# Nanobody mutations against a gammaproteobacterial carrier domain

The target is a carrier domain-containing protein from Gammaproteobacteria: MPESLIRTGIENKLLEQINVTASQATRGKEPCLQSYDKDIRIADLGLDSLKLVELVFELEAEFGIDVDESMLIQVSTLGDLVELIFTAIHAEVAT

The starting nanobody is: QVQLQESGGGLVQAGGSLRLSCAASGNISGFNVMGWYRQAPGKEREFVASISNGGNTDYADSVKGRFTISRDNAKNTVYLQMNSLKPEDTAVYYCAVVIWYLGPRLRIDDYWGQGTQVTVSS

The two are predicted to dock like this:
Amino acid sequence: MPESLIRTGIENKLLEQINVTASQATRGKEPCLQSYDKDIRIADLGLDSLKLVELVFELEAEFGIDVDESMLIQVSTLGDLVELIFTAIHAEVAT
Amino acid sequence: QVQLQESGGGLVQAGGSLRLSCAASGNISGFNVMGWYRQAPGKEREFVASISNGGNTDYADSVKGRFTISRDNAKNTVYLQMNSLKPEDTAVYYCAVVIWYLGPRLRIDDYWGQGTQVTVSS
Repeated sequence: MPESLIRTGIENKLLEQINVTASQATRGKEPCLQSYDKDIRIADLGLDSLKLVELVFELEAEFGIDVDESMLIQVSTLGDLVELIFTAIHAEVAT
Repeated sequence: QVQLQESGGGLVQAGGSLRLSCAASGNISGFNVMGWYRQAPGKEREFVASISNGGNTDYADSVKGRFTISRDNAKNTVYLQMNSLKPEDTAVYYCAVVIWYLGPRLRIDDYWGQGTQVTVSS
């Protein structure tokens, strides 16, 4: 299974959902992400805790997975989030 | 059910350019990512570049700035423009596609081409 291509797909959907969520929550001067960068910190996205929960919920629905929310406390960057989603995808496909 | 055919490989001098193409036949509707891997003799297959049908791209560090991936969704074809080629770029280049099928259970299928040889002489 070509893991890098799977990660590209996760990155694409993550970027889409971040831009939708940020645009709706902070319509105006908030910059949209134009490209994925693994080092972008989630804290720097300008999203409150409710919007972060909504983002994760939408990603779960988008990928047909169940992300362990207790693991989210260990996620600080977009790269960390991509790897968490990647792990959940592999767990779901393996069954 | 999906077949991938690479083309555009060959022999080129260092500093030169080549453009690879990969056409997919069959049903690749839905969310998908197409990309390129390469394998040099005696080495493991490594990721080169990828592009989703939404346009998101990734590159290996070793090719960033020199290679450009693009796709034509109407033709289900992915391209790899390789500039400033180096002898270490010599490898068999493989096209691959990953297709997501969303439903009651997540299903991901992957398909591979047969490969095309790229040789960069010093």

The site centres on the target's N-terminal residues and first helix. The binder's framework, CDR1 and CDR2 cover target P2, S4, L5, T8, G9 and N12, while CDR3 reaches across I6 to F63, I89 and V93. Numbering is sequential along each chain, with no antibody scheme. All structures and binding outcomes here are computed, not measured. Mutations are always in the binder, and each candidate is made from and compared with the running best.

Candidate 1. G35D/L102M changes a CDR1 glycine that grazes target L5 and a CDR3 leucine resting on target F63. Predicted binding is far weaker, and no reliable pose emerges. A carboxylate buried beside a leucine could be costly, though the two mutations cannot be separated.

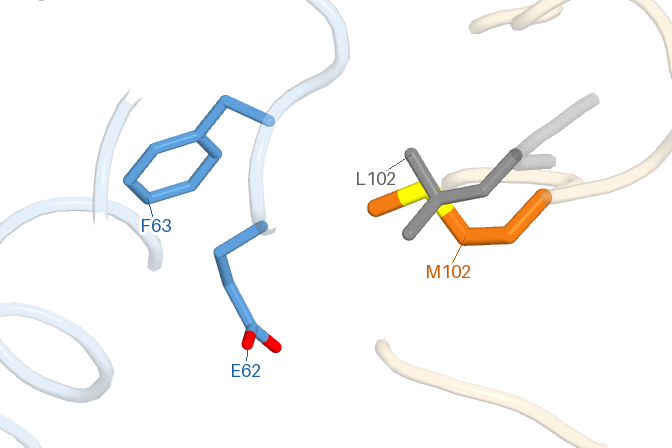
L102M near target E62 and F63, overlaid on the earlier pose, with the old side chain gray, the new one orange and target residues blue. In every panel, a dashed line is a polar contact in that particular model; the description keeps to bonds found in a majority of the models.

Candidate 2. G35Y/S52T/I108L alters the same glycine, a serine hydrogen-bonded to target N12 and an isoleucine against target V93. The result is a large predicted loss, with no dependable placement. Tyrosine may not fit where glycine sits, but either other change could contribute.

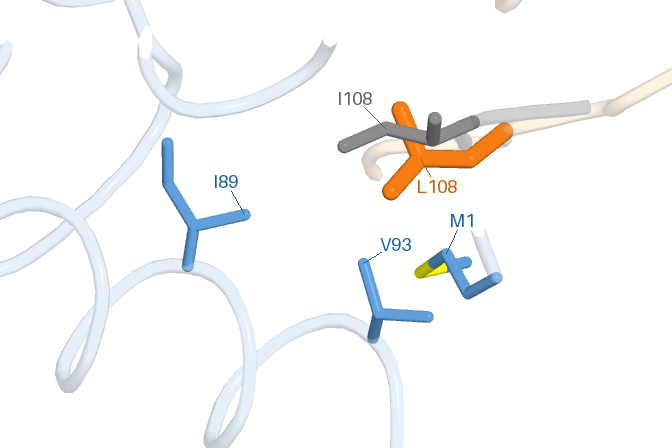
I108L overlaid on the earlier pose, near target M1, I89 and V93.

Candidate 3. N56S/D58N edits CDR2, where N56 bonds to the backbone of target T8 and touches N12, and D58 bonds to T8 near target E11. It is predicted to bind better and becomes the running best. S56 keeps only the N12 contact, while N58 hydrogen-bonds to both T8 and E11. Trading charge repulsion for a hydrogen bond is the likeliest explanation.

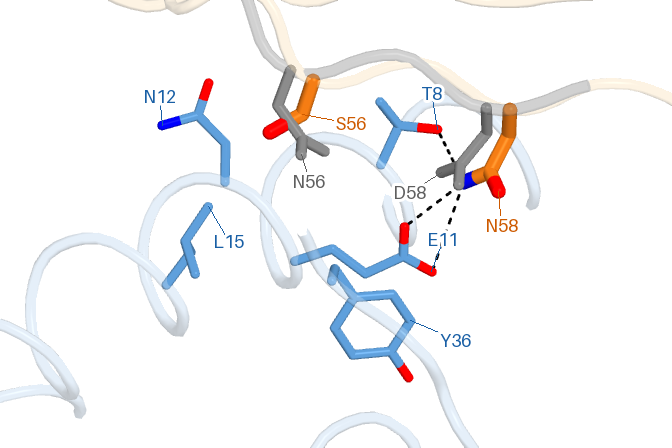
N56S and D58N with target T8, E11 and N12.

Candidate 4. F31H/V97M replaces a ring lying over target G9, N12 and K13 and a valine marginally touching target L5. It comes out behind in the prediction. H31 bonds to the G9 backbone and still meets K13 but leaves N12, and M97 stays peripheral. The new bond may not repay the lost nonpolar cover.

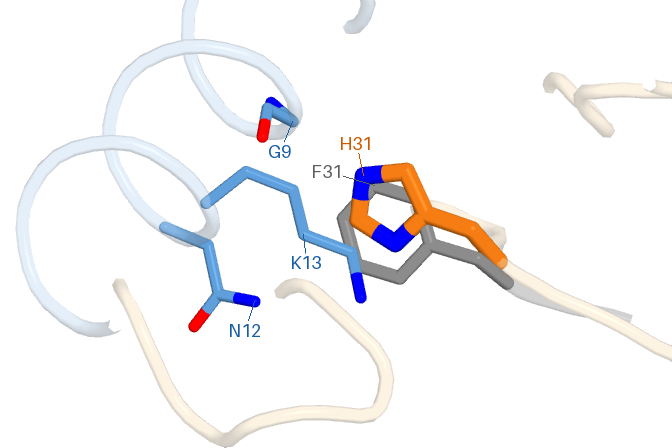
F31H with target G9, N12 and K13.

Candidate 5. S52N/R105L/D110I changes the serine bonded to target N12, an arginine brushing target E92 and an aspartate against target P2. It is predicted to bind much worse. The model cannot place it with confidence, so the cause is unresolved.

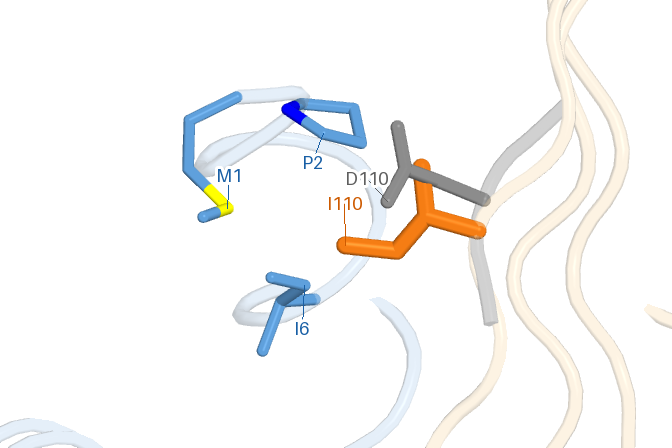
D110I with target M1, P2 and I6.

Candidate 6. W100F/L102N/I108L reworks CDR3. Binder W100 covers target I6, G9 and F63, L102 now has no consistent partner, and I108 only skims target I89 and V93. This is a predicted gain, and all three mutations carry forward. F100 keeps the tryptophan's partners, L108 settles against target M1 and V93, and N102 makes no lasting contact. Binder L106 leaves V93, meets target I65 and forms a backbone-to-backbone hydrogen bond with G64, suggesting that the loop seats better as a whole.

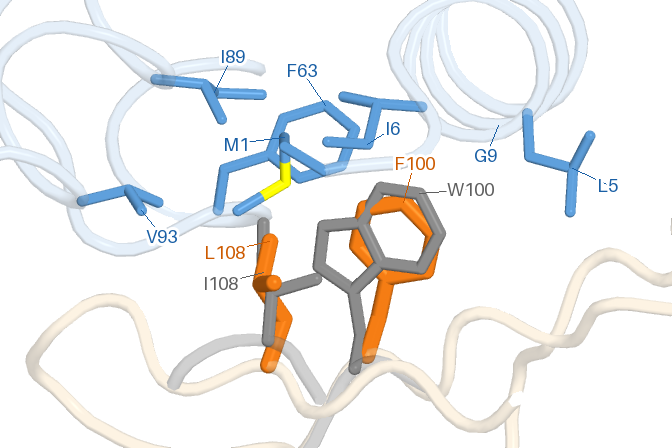
W100F and I108L with target M1, I6, G9, F63 and V93.

Candidate 7. G35S/S50A changes the glycine by target L5 and a serine that touches L5 and hydrogen-bonds to target T8. Predicted binding falls sharply, leaving no trustworthy pose. Alanine cannot make the T8 bond, and even serine may crowd position 35.

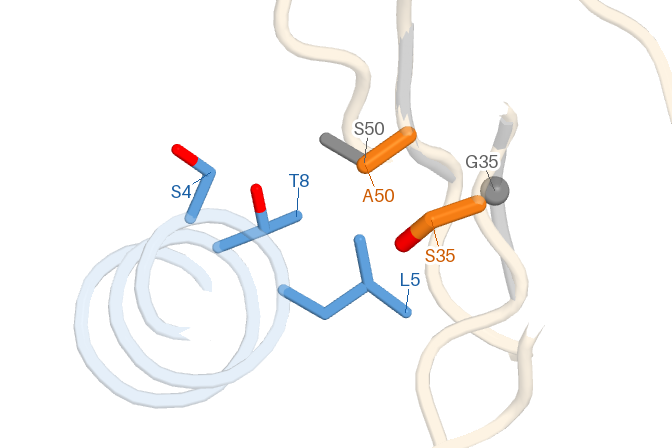
S50A and G35S overlaid on the earlier pose, near target S4, L5 and T8.

Candidate 8. G54H/V98W enlarges a glycine at the fringe of target N12 and a valine nestled against target P2, L5 and I6. It comes out far behind in the prediction, without a credible pose. Tryptophan plausibly overfills the valine's space.

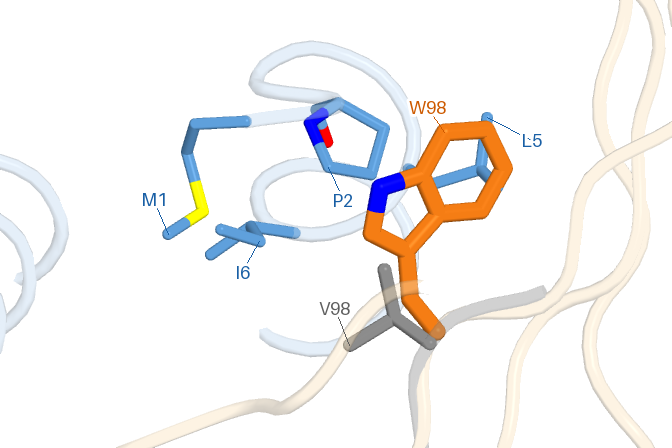
V98W overlaid on the earlier pose, near target P2, L5 and I6.

Candidate 9. G55Y/A96I changes residues that lightly touch target N12 and L5, respectively. Predicted binding is about level, and the running best stands. Y55 stays marginal and I96 meets target P2 and L5, but binder V98, F100 and W112 lose target I6, G9 and P2, respectively. The gains and losses appear to cancel.

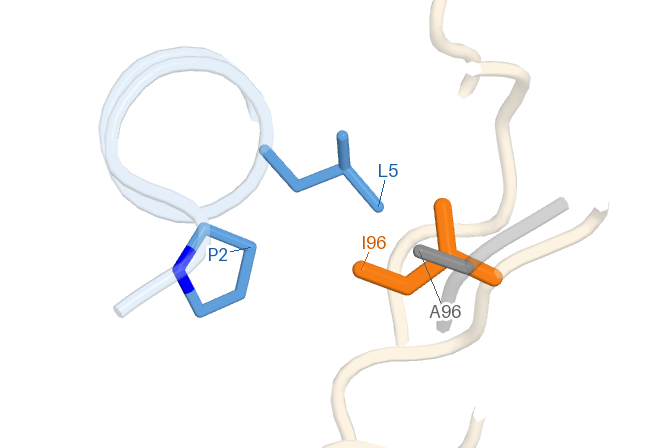
A96I with target P2 and L5.

Candidate 10. V98L/L106E changes the valine on target P2, L5 and I6 and the leucine that bonds to target G64 and touches I65, I89 and E92. A large predicted loss follows. L98 keeps its partners, but E106 merely grazes G64. Binder R105 loses a salt bridge to E92, and F100 leaves I6 as L108 reaches it. Glutamate probably suits this nonpolar patch poorly, especially beside acidic E92.

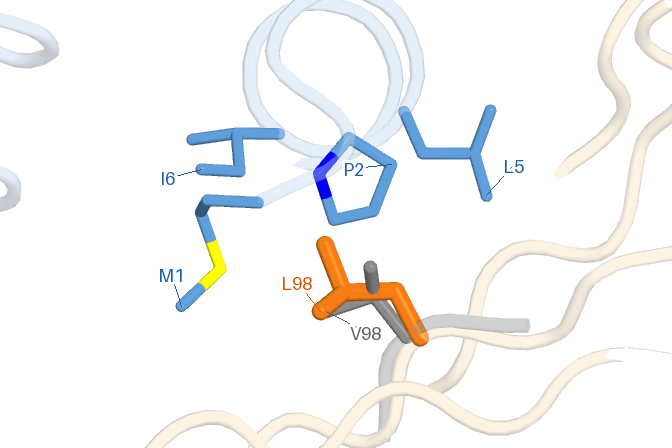
V98L with target P2, L5 and I6.

Candidate 11. G54Y/F100Y/L108F changes the glycine near target N12, the ring on target I6, G9 and F63, and the leucine on target M1 and V93. It is predicted to bind far worse. Y54 stays marginal, Y100 bonds to the I6 backbone and trades F63 for K13, and F108 moves to I6 and I89. Binder S50 loses packing against target T8, as do S52 and S56 against N12, so the bulkier CDR3 may lever CDR2 away.

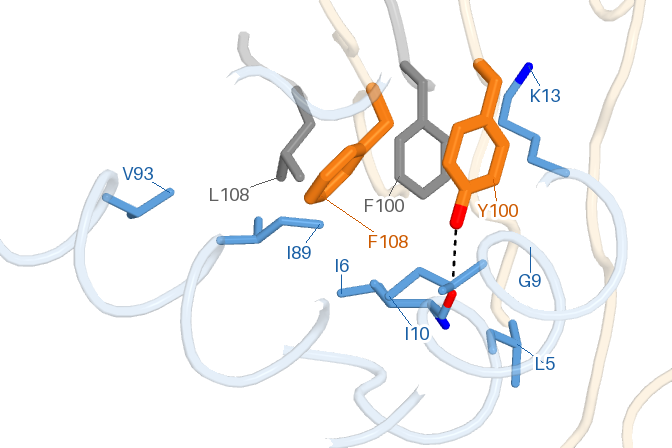
F100Y and L108F with target I6, G9, K13 and I89.

Candidate 12. S52G/A96F removes the hydroxyl bonded to target N12 and enlarges an alanine skimming target L5. Predicted binding is much weaker, and the pose shifts. G52 hardly reaches N12. F96 meets L5, but binder V33 and Y37 lose it, and Y37 slides from target P2 to M1. A lost anchor, a wedging ring or both could be responsible.

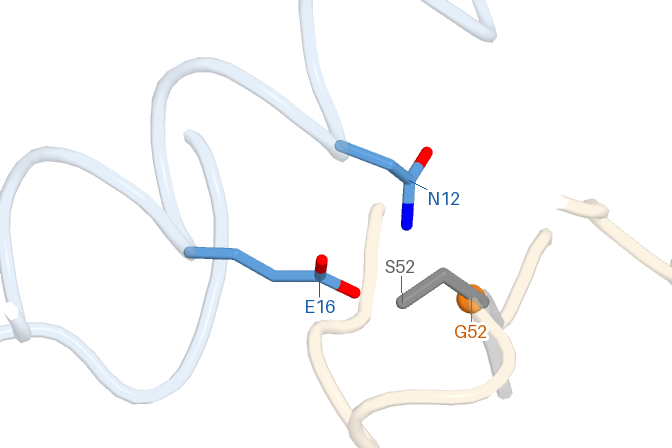
S52G near target N12 and E16, with the old binder overlaid on the new pose.

Candidate 13. F31D/V98G replaces the ring over target G9, N12 and K13 and the valine against target P2, L5 and I6. The predicted loss is large, and no convincing pose remains. Stripping nonpolar cover from two parts of the helix is the likely cost.

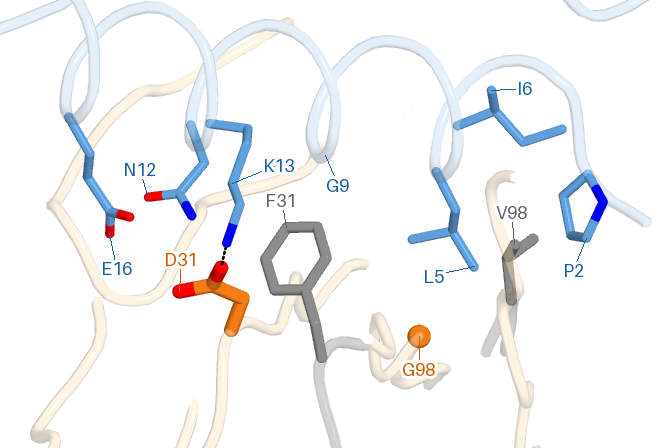
F31D and V98G with target P2, L5, I6, G9, N12 and K13.

Candidate 14. G35R/S50G changes the glycine beside target L5 and the serine bonded to target T8. It falls far behind in the prediction and cannot be reliably placed. As in candidate 7, position 35 grows while position 50 loses its hydroxyl, so either could be the cause.

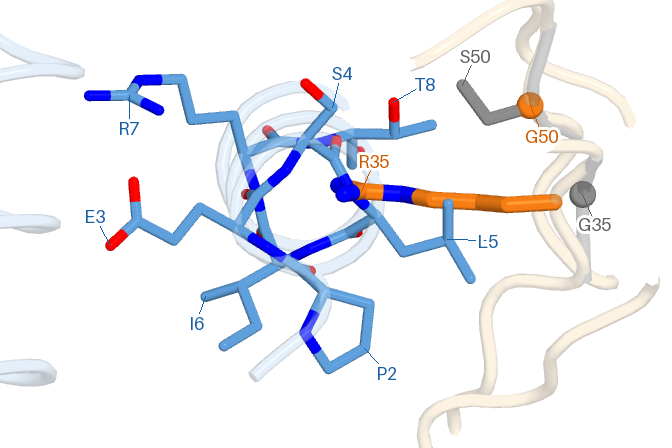
G35R and S50G overlaid on the earlier pose, near target S4, L5 and T8.

Candidate 15. P104G/L106V changes a proline just touching target G64 and the leucine that bonds to G64 and meets target I65, I89 and E92. Predicted binding is stronger, making this the running best. G104 stays marginal and V106 keeps the leucine's contacts. Binder N102 now hydrogen-bonds to the backbone of target A61 and E62 and rests on F63. A more flexible loop or a smaller residue at 106 may let it reach.

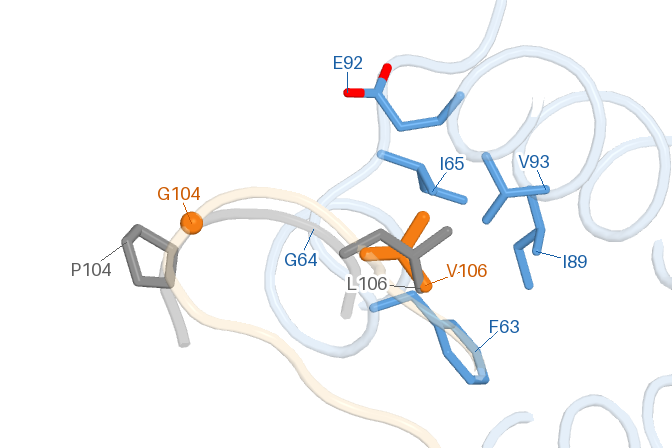
L106V and P104G with target G64, I65, I89 and E92.

Candidate 16. G54R/V106I changes the glycine near target N12 and the valine on target G64, I65, I89 and E92. The prediction is essentially unchanged, so neither is kept. R54 forms a salt bridge with target E16 but sits near positive K13, which may offset it. I106 adds target F63, and binder S56 bonds to N12, without evident net benefit.

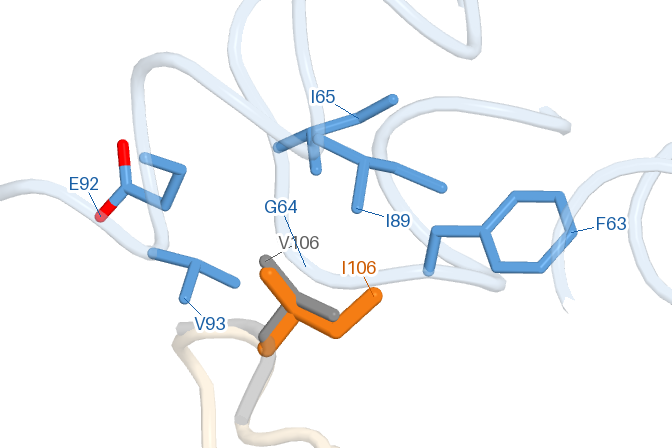
V106I with target F63, G64, I65, I89 and E92.

Candidate 17. Y101F/N102W/R105I changes a tyrosine grazing target F63, the asparagine bonded to target A61 and E62, and an arginine that pairs with target E92 and bonds to T95. It is predicted to bind much worse. W102 touches target K13 and F63, while F101 and I105 find no stable partner. Binder F100 loses F63, and V106 loses target G64 and I65. The polar links probably help hold this loop down.

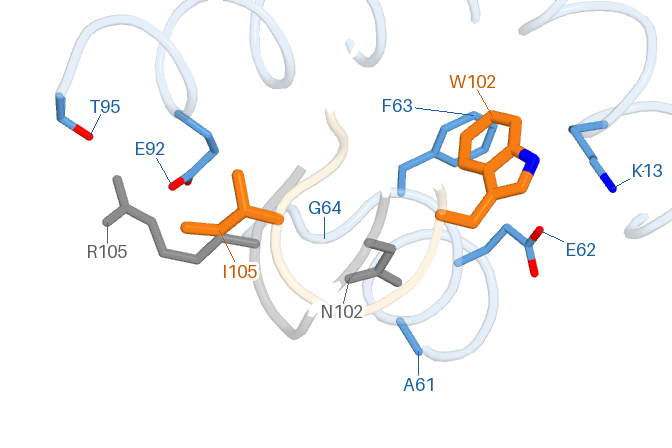
N102W and R105I with target K13, A61, E62, F63, E92 and T95.

Candidate 18. F31W/S50I/G54A enlarges the ring over target G9, N12 and K13, the serine bonded to target T8 and the glycine near N12. Predicted binding drops steeply, with no dependable pose. Losing the T8 bond is one possible cause and crowding is another.

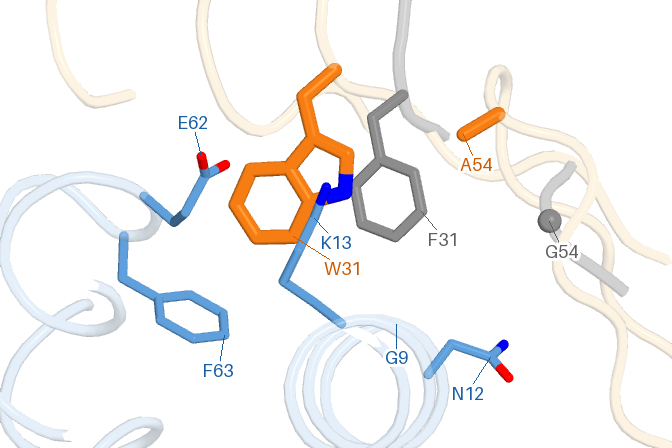
F31W and G54A with target G9, N12 and K13.

Candidate 19. N58Y/N102P replaces two asparagines, one bonded to target T8 and E11, the other to the backbone of target A61 and E62. This is a large predicted loss. Y58 only brushes its former partners and P102 has no steady contact. Binder R105 loses packing against target E92, and L108 against M1 and I89. Removing hydrogen bonds on both sides of the interface likely loosens it.

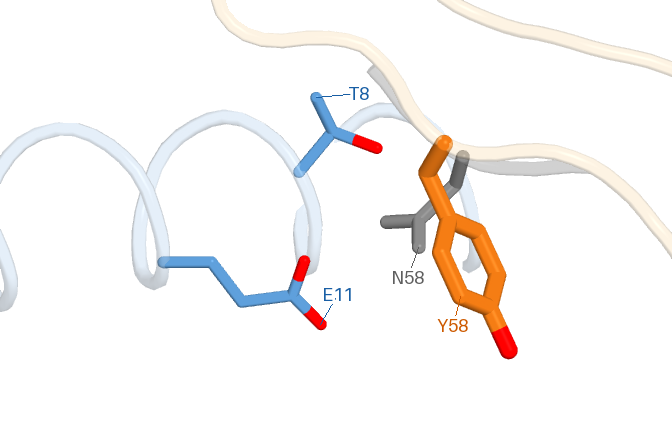
N58Y with target T8 and E11.

The best design overall is candidate 15, which carries N56S/D58N/W100F/L102N/P104G/L106V/I108L. It is predicted to bind far better than the start, with a confidently modelled interface: QVQLQESGGGLVQAGGSLRLSCAASGNISGFNVMGWYRQAPGKEREFVASISNGGSTNYADSVKGRFTISRDNAKNTVYLQMNSLKPEDTAVYYCAVVIFYNGGRVRLDDYWGQGTQVTVSS

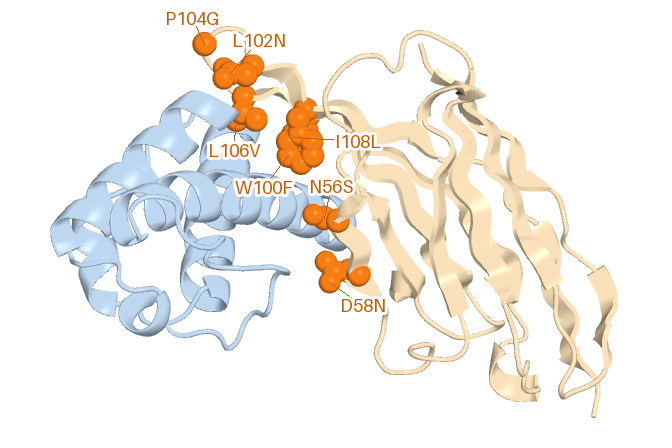
The final complex, with the target pale blue, the binder pale orange and side chains that differ from the start as orange spheres.

The predictions favor closely fitted nonpolar cover over the target's N-terminal end and first helix. Binder V33, Y37, F47, V98 and W112 surround target P2 and L5, F31 lies over target G9, N12 and K13, and F100 bridges target I6 and F63. Modest aliphatic side chains suit binder 106 and 108, facing target I65, I89 and V93.

Around that core, they favor small polar groups: binder S50 for target T8, S52 for N12, neutral N58 for T8 and E11, and N102 for the A61 and E62 backbone. Binder R105 pairs with target E92, and the backbone of V106 with target G64.

The predictions argue against acids beside target E11 or E92, removing those polar anchors, replacing binder F31 or V98, and adding any side chain at binder G35. Extra contacts from binder 54 or 96 bring no predicted gain. Every candidate combines mutations, so each preference for a single position remains an inference.